# Reading a minibinder's interface with gamma-glutamylcyclotransferase

A phenylalanine on one helix of the target, a gamma-glutamylcyclotransferase from Sphingobacteriaceae, gathers several of the starting minibinder's hydrophobic side chains around its ring. Nearby, the binder's C-terminal tail hydrogen-bonds to the target's backbone. All structures and effects on binding described here come from computation rather than experiment.

Target sequence: MKNSFFYFGYGSSLNLALIEFRINEPIISFEKGKLKNYALRFNRQNPDGTARANLIAANGEYTLGVIYELPKTKFELLRQTEPFYNLIETDIETDNGVKKAFTFMCPKLAESLFPQEGYLKVILEGAELHHFPLEYIELIKNLAQAKKQSHEK

Starting binder: MEKAYVLLFRDKDGFIILEVFESEEDAKKTVKEFKKKGYTLLIDGKFKKSKVNEIQEAVNGFV

A model of the two together, with the target as the first chain:
């Protein structure tokens, strides 16, 4: 029987310290992963009117993140620290094969919102720490500023 | 000085509230007050001050 579970983080959970904070102990292991057919968006409304990271189903697109191995006893605490998202179970591609992992997704979407600058910085620093491709880092930045490009046309 | 007392609560509406203190006494006082309000204590610990800002930026949308 497994004493651990896998969790896929794609937003500020790219930051290992935030995961360790949320479970109040060290993580067991982590590695980079890819979630196919889901796209990263900034479309879950935060109480301050800014957007948080989220996933949408999108055939042919993908989301990069970190898959964490966490103690089974910490599943409920992890869930409780993320109150506005639903858990889903997904298949994550890694260098060590495909792994089933839980991740968070909110089906209640809000358009025309942008992430707060400090929140976006945490995400970008995580992406850089894990050496995500430059193209993906630019994708994150463009998603955070998509209306800015439209407006300037 | 390097660490602060950090509390994470879930309020009655489901929002995550982060509270940070220099003293353990103030943190304990707040735990008592927030529990009387019906808030749920999720995390009570000491964390490096350099990490607190990242936590604050990410609450209610850690994903």
């Amino acid at each position: 029987m497994k004493n651990s579970f896998f969790y896929f983080g794609y937003g500020s959970s790219l930051n290992l310290a935030l995961i360790e904070f949320r479970i109040n102990e060290p993580i067991i292991s982590f590695e980079k992963g890819k979630l196919k057919n889901y796209a990263l968006r900034f479309n879950r409304q935060n109480p301050d009117g800014t957007a948080r990271a989220n996933l949408i189903a999108a055939n042919g697109e993908y989301t990069l993140g970190v898959i964490y191995e966490l103690p089974k006893t910490k599943f409920e605490l992890l869930r409780q620290t993320e109150p506005f998202y639903n858990l889903i179970e997904t298949d994550i591609e890694t260098d060590n094969g495909v792994k089933k992992a839980f991740t968070f997704m909110c089906p209640k979407l809000a358009e025309s919102l942008f992430p707060q600058e400090g929140y976006l910085k945490v995400i970008l620093e995580g992406a850089e720490l894990h050496h995500f491709p430059l193209e993906y880092i630019e994708l994150i930045k463009n998603l955070a500023q998509a209306k800015k490009q439209s407006h300037e046309k | 000085m390097e660490k602060a007392y950090v509390l994470l609560f879930r309020d009655k509406d489901g929002f995550i509230i982060l509270e940070v203190f220099e003293s353990e006494e103030d943190a304990k006082k707040t735990v008592k007050e927030f529990k009387k309000k019906g808030y749920t204590l999720l995390i009570d610990g000491k964390f490096k001050k350099s990490k607190v800002n990242e936590i604050q930026e990410a609450v209610n949308g850690f994903v």

That phenylalanine is the target's Phe21. Each round edits the working design, the best binder so far. Edited residues always belong to the binder, and their contact partners to the target.

## Round 1: Phe62Trp

In the binder's tail, Phe62 rests against target Arg22 while its backbone hydrogen-bonds to Ser12, Ser13 and Glu82. Does Phe62Trp improve complementarity?

Prediction: No, modelled binding is essentially unchanged, so the starting design stays. Tryptophan keeps those contacts, lies against Leu18, Phe21 and Glu82, and hydrogen-bonds to the Thr81 backbone. Touching more of the target brings no evident benefit here.

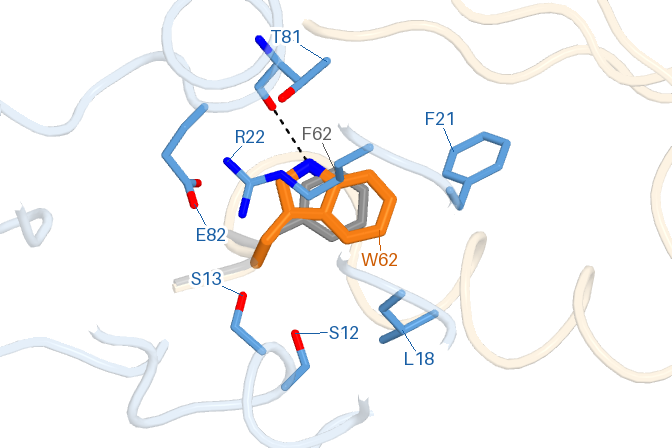
Phe62Trp, with the old side chain gray, the new one orange, and target residues including Leu18, Phe21, Arg22 and Thr81 blue. The close-ups each come from a single predicted structure, whose polar contacts are dashed; some don't hold up in repeat predictions, and the text doesn't count them.

## Round 2: Asn60Asp

The backbone of tail residue Asn60 hydrogen-bonds to target Arg44. Is Asn60Asp likely to gain or lose affinity?

Prediction: It is expected to lose a great deal, and is discarded. The backbone bond switches to Arg52, and binder Glu54 and Leu42 lose contact with target Asn15 and Thr81, respectively. The added negative charge may reposition the tail and shift the whole binder.

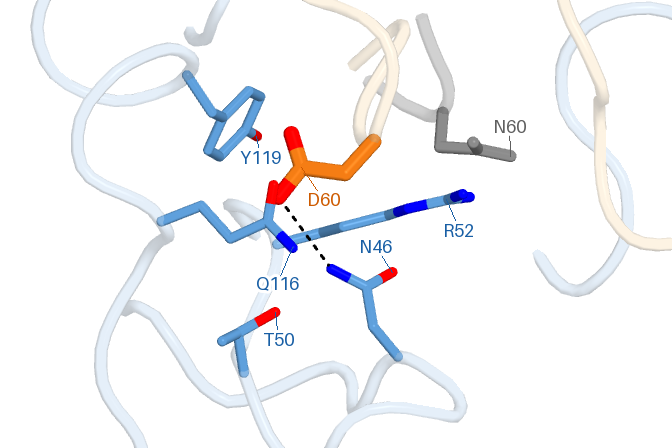
Asn60Asp near target Asn46, Arg52 and Tyr119, with the old binder overlaid on the new pose.

## Round 3: Ile16Gln

Ile16, on the binder's second strand, touches target Thr81 and Pro83. What is the binding consequence of Ile16Gln?

Prediction: None. Glutamine retains Pro83 and hydrogen-bonds to the Thr81 backbone, but binder Leu8 and Leu42 lose their contact with Thr81. The polar gain may offset the lost packing, and Ile16 stays.

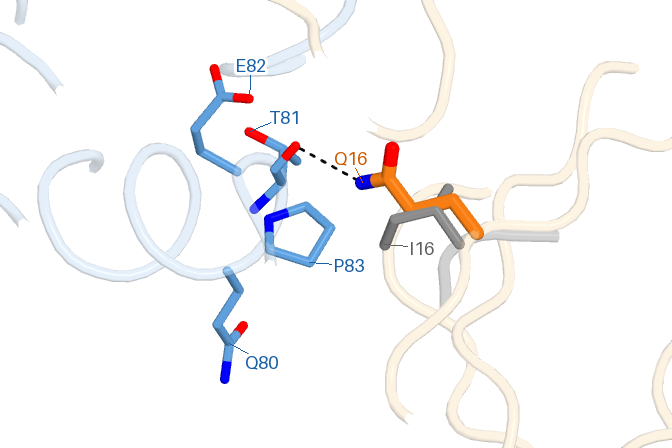
Ile16Gln beside target Gln80, Thr81, Glu82 and Pro83.

## Round 4: Glu57Ala+Gly61Asn+Phe62Trp

Glu57, on the binder's second helix, touches target Gly118 and Val122 and hydrogen-bonds to Arg52 and Tyr119. The Gly61 backbone also bonds to Tyr119, and that of Phe62 to Ser12, Ser13 and Glu82. With Glu57Ala+Gly61Asn+Phe62Trp, is binding predicted to drop, hold or rise?

Prediction: It is predicted to drop steeply, so the edits are dropped. Ala57 only grazes the target, Asn61 leans on Tyr119, and Trp62 retains just Arg22. Losing the hydrogen bonds at these positions probably explains the decline, though this round cannot single out an edit.

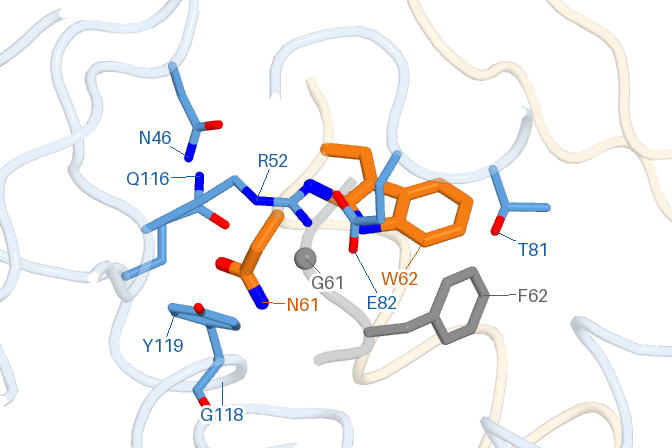
Gly61Asn+Phe62Trp near target Arg52, Glu82 and Tyr119, with the old binder overlaid on the new pose.

## Round 5: Phe47Lys

Phe47, on the binder's third strand, lies against target Phe21. How does Phe47Lys bind compared with the working design?

Prediction: It is modelled to bind about equally well, and is not adopted. Lysine still touches Phe21, suggesting that its hydrocarbon stem can stand in for a ring.

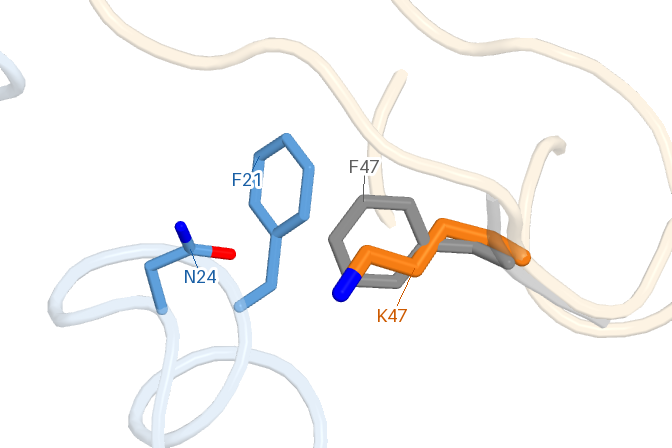
Phe47Lys beside target Phe21 and Asn24.

## Round 6: Lys51Arg+Glu54Arg+Glu57Asp

Along the binder's second helix, Lys51 touches target Ala17, Glu54 bonds to Asn15 near the like-charged Glu125, and Glu57 reaches Tyr119 and Val122. Does Lys51Arg+Glu54Arg+Glu57Asp improve complementarity?

Prediction: No, computed binding hardly moves, and the working design stands. Arg51 keeps Ala17, and Arg54 forms a salt bridge with Glu125 but gives up Asn15. The shorter Asp57 loses Tyr119 and Val122, so gains and losses may cancel.

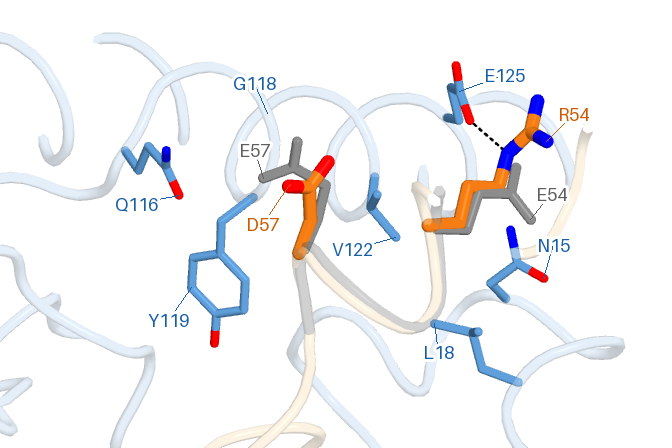
Glu54Arg+Glu57Asp near target Asn15, Tyr119, Val122 and Glu125.

## Round 7: Phe47Tyr

Binder Phe47 meets the ring of target Phe21. Is Phe47Tyr, which adds a hydroxyl, likely to gain or lose affinity?

Prediction: It is expected to lose affinity, so Phe47 stays. Tyrosine keeps Phe21 and hydrogen-bonds to Asn24, while binder Glu54 and Glu57 slip off target Val122. Accommodating the hydroxyl may tilt the binder.

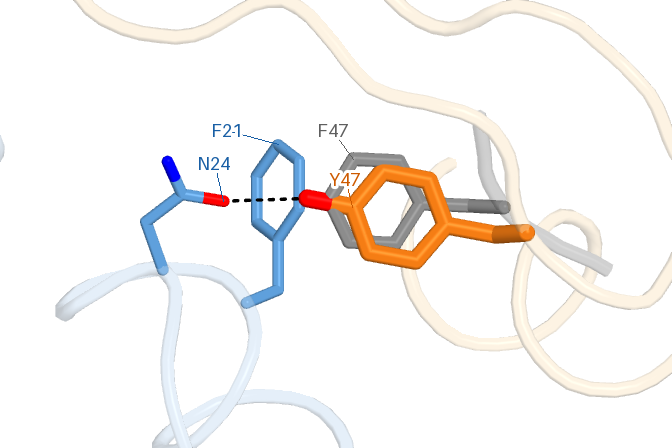
Phe47Tyr beside target Phe21 and Asn24.

## Round 8: Ile43Val+Lys51His+Ile55Leu

Ile43, on the third strand, contacts target Phe21 and Arg22. On the second helix, Lys51 meets Ala17, and Ile55 meets Leu18 and Phe21. What verdict describes the binding consequence of Ile43Val+Lys51His+Ile55Leu?

Prediction: Improvement. This becomes the working design. Val43 keeps its partners and adds Leu77, Leu55 keeps its own, and His51 makes no lasting contact. Binder Phe47 now also reaches target Ala17 and Leu18. The hydrophobic face may sit more snugly on the target helix, but no edit can take the credit alone.

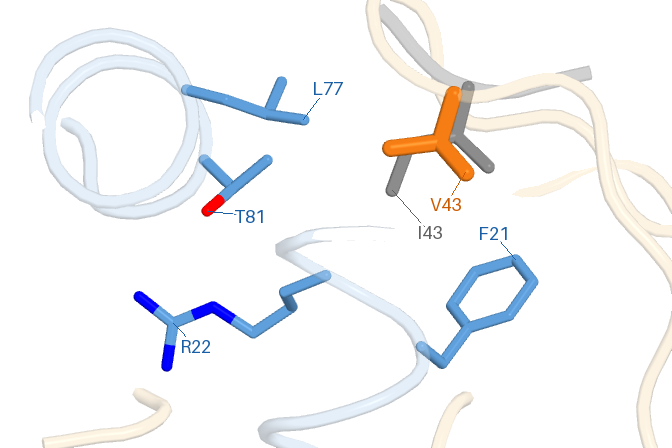
Ile43Val among target Phe21, Arg22, Leu77 and Thr81.

## Round 9: Asp13Pro+Val43Pro+Leu55Tyr

Asp13, in a binder loop, brushes target Phe84. Val43 touches Phe21, Arg22 and Leu77, and Leu55 touches Leu18 and Phe21. If Asp13Pro+Val43Pro+Leu55Tyr is introduced, does predicted binding rise, hold or drop?

Prediction: Predicted binding drops sharply, and the edits are discarded. No reliable bound arrangement emerges, so there are no contacts to interpret. Proline could disrupt the strand, or tyrosine could crowd the target helix.

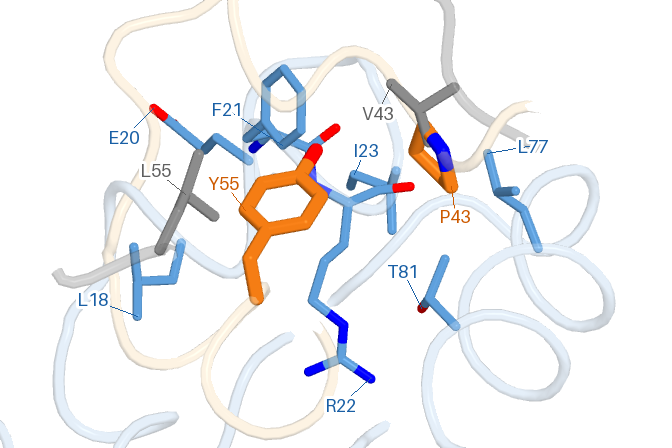
Val43Pro+Leu55Tyr overlaid on the earlier design's pose, near target Leu18, Phe21, Arg22 and Leu77.

## Round 10: Gly45Thr

Gly45, on the binder's third strand, has no persistent contact with the target. How does Gly45Thr bind compared with the working design?

Prediction: It is modelled to bind more tightly, and is carried forward. Threonine touches Phe21 and hydrogen-bonds to Asn24, although binder Val43 loses target Leu77 and binder Phe47 loses target Leu18. This strand-favoring residue probably fills a gap and may also steady the sheet.

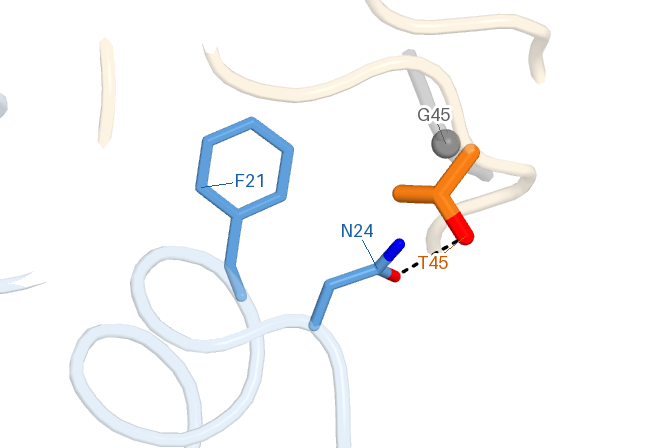
Gly45Thr beside target Phe21 and Asn24.

## Round 11: Ser23Thr+Glu54Ala+Phe62Trp

Binder loop residue Ser23 has no regular partner. Glu54 contacts target Asn15, Leu18 and Val122, and the Phe62 ring now meets Leu18 and Arg22. Does Ser23Thr+Glu54Ala+Phe62Trp improve complementarity?

Prediction: No, computed binding is much the same, and nothing is kept. Thr23 remains unengaged and Ala54 only skims the target. Trp62 gains Phe21 and Thr81 but loses backbone bonds to Ser13 and Glu82, perhaps an even trade.

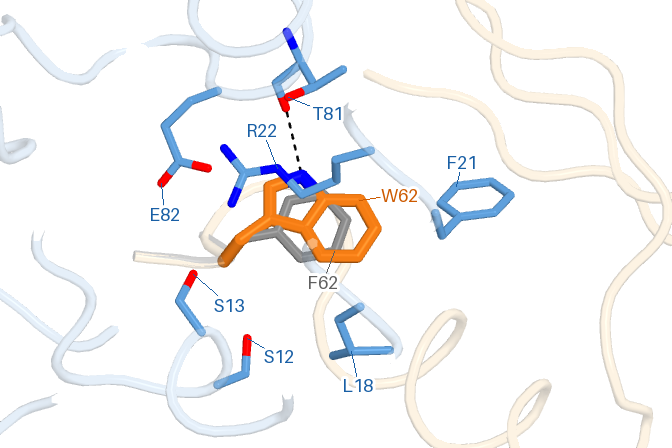
Phe62Trp among target Ser12, Ser13, Phe21, Thr81 and Glu82.

## Round 12: Phe62Trp

Phe62 touches target Leu18 and Arg22, with its backbone bonded to Ser12, Ser13 and Glu82. Is Phe62Trp alone likely to gain or lose affinity in the current working design?

Prediction: Neither, as affinity is expected to hold, and Phe62 stays. Tryptophan preserves the backbone bonds and again reaches Phe21 and Thr81. The site seems to accept either ring.

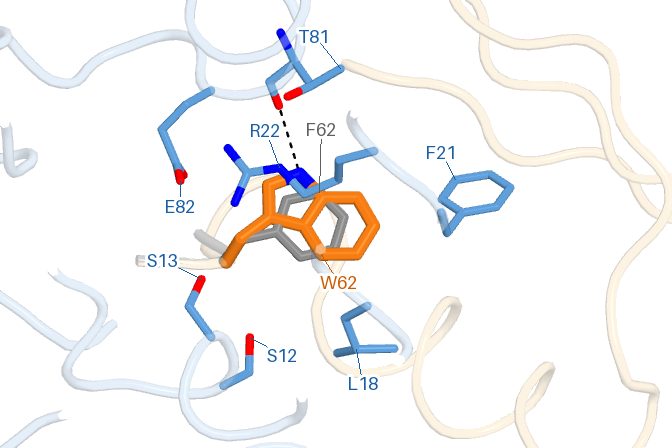
Phe62Trp among target Leu18, Phe21, Arg22 and Thr81.

## Round 13: Glu54Ala+Glu57Ala+Phe62Trp

The Glu54 and Glu57 side chains hydrogen-bond to target Asn15 and Tyr119, respectively, while Phe62 rests on Leu18 and Arg22. What effect does Glu54Ala+Glu57Ala+Phe62Trp have on binding?

Prediction: None. The working design stands. Both glutamate side-chain bonds vanish, but Ala54 touches Val122, Ala57 keeps its backbone bond to Arg52, and Trp62 sits as in round 12. The glutamates appear dispensable, at least alongside tryptophan.

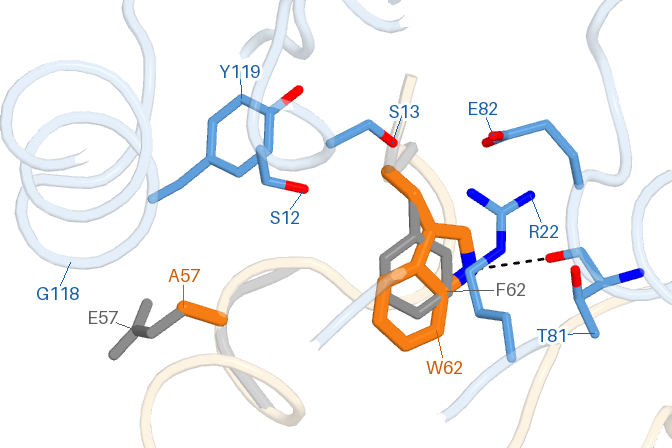
Glu57Ala+Phe62Trp near target Ser12, Arg22, Gly118 and Tyr119.

## Round 14: Gly61Asn

Tail residue Gly61 bonds through its backbone to target Tyr119. Assuming Gly61Asn is introduced, is binding predicted to drop, rise or stay level?

Prediction: It is predicted to drop, so glycine stays. Asparagine gains hydrogen bonds to Ser12, Arg44 and Tyr85 and touches Arg52, but loses Tyr119. Binder Phe62 loses its backbone pairing with target Ser12 and its contact with Leu18. A side chain here probably distorts the tail, which may also contribute to the result of round 4.

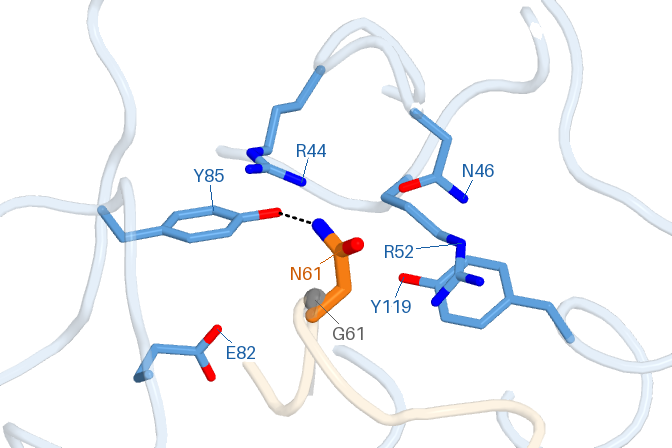
Gly61Asn among target Arg44, Arg52, Tyr85 and Tyr119.

## Round 15: Phe15Tyr+Glu57Ala+Phe62Trp

Phe15, on the second strand, lies against target Pro47 and Phe84. Glu57 contacts Arg52, Gly118, Tyr119 and Val122, and the Phe62 ring meets Leu18 and Arg22. How does Phe15Tyr+Glu57Ala+Phe62Trp compare with the working design?

Prediction: It is modelled to bind about as well, and is not adopted. Tyr15 keeps the same partners, Ala57 retains only Arg52, and Trp62 preserves its backbone bonds. There appears to be room for the hydroxyl.

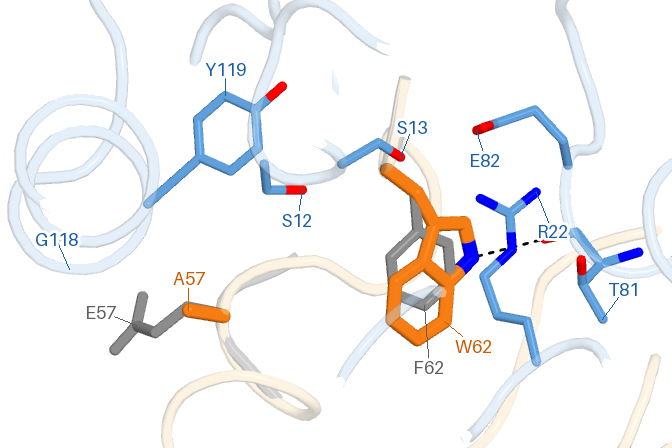
Glu57Ala+Phe62Trp near target Ser13, Thr81, Glu82 and Tyr119.

## Round 16: Leu8Ile+Leu42Gln+Val63Ala

In the binder's sheet, Leu8 touches target Phe21 and Thr81, and Leu42 touches Gln80 and Thr81. Terminal Val63 pairs with the backbone of Tyr10 and Gly11 and nestles among Tyr10, Ala53, Glu82 and Tyr85. Does Leu8Ile+Leu42Gln+Val63Ala improve complementarity?

Prediction: No, computed binding worsens greatly, and the working design stands. The binder cannot be placed with any certainty, leaving the cause unresolved. Alanine may underfill the terminal pocket, or the sheet edits may spoil hydrophobic packing.

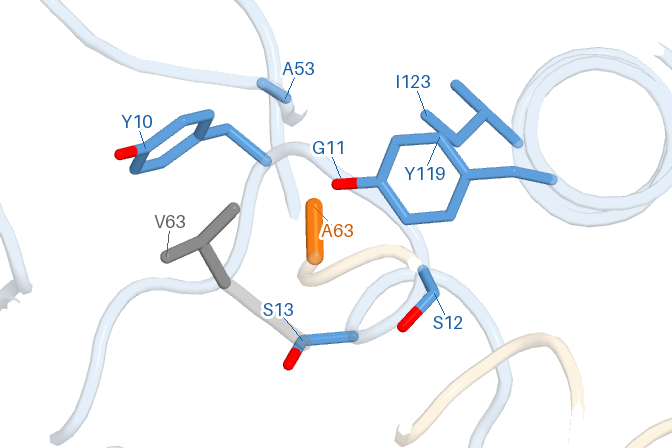
Val63Ala overlaid on the earlier design's pose, near target Tyr10, Gly11 and Ala53.

## What does this target want from a binder?

The best design carries Ile43Val+Gly45Thr+Lys51His+Ile55Leu, from rounds 8 and 10. It is predicted to bind far better than the start, with a confidently modelled interface.

Final binder: MEKAYVLLFRDKDGFIILEVFESEEDAKKTVKEFKKKGYTLLVDTKFKKSHVNELQEAVNGFV

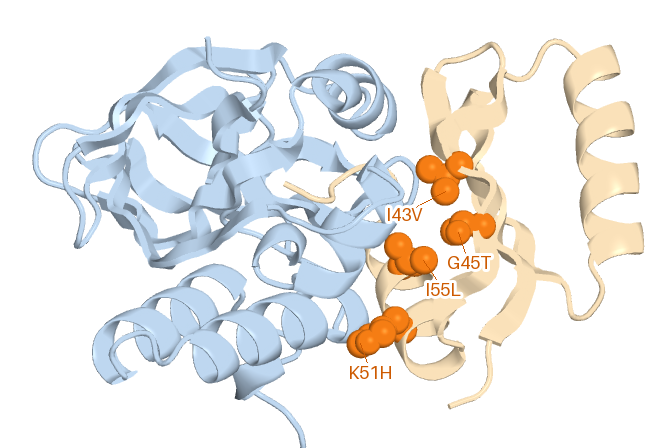
The final complex, with the target pale blue, the binder pale orange, and side chains that differ from the start as orange spheres.

The predictions favor a close-fitting, mostly hydrophobic surface around target Phe21, supplied by binder Val6, Leu8, Val43, Thr45, Phe47 and Leu55. Both gains involve this face, with Thr45 also bonding to target Asn24. Binder position 47 accepts lysine but fares worse with tyrosine, despite an extra hydrogen bond.

They also favor a tail held by its backbone, with neutral Asn60, glycine at 61, phenylalanine or tryptophan at 62, and Val63 in its pocket. Binder positions 15, 16, 54 and 57 seem more forgiving, and neither a new salt bridge nor a larger ring guarantees a gain. The predictions argue against Asn60Asp and Gly61Asn, and against the combinations that bring prolines with a bulky residue at 55, or altered sheet leucines with a smaller residue at 63.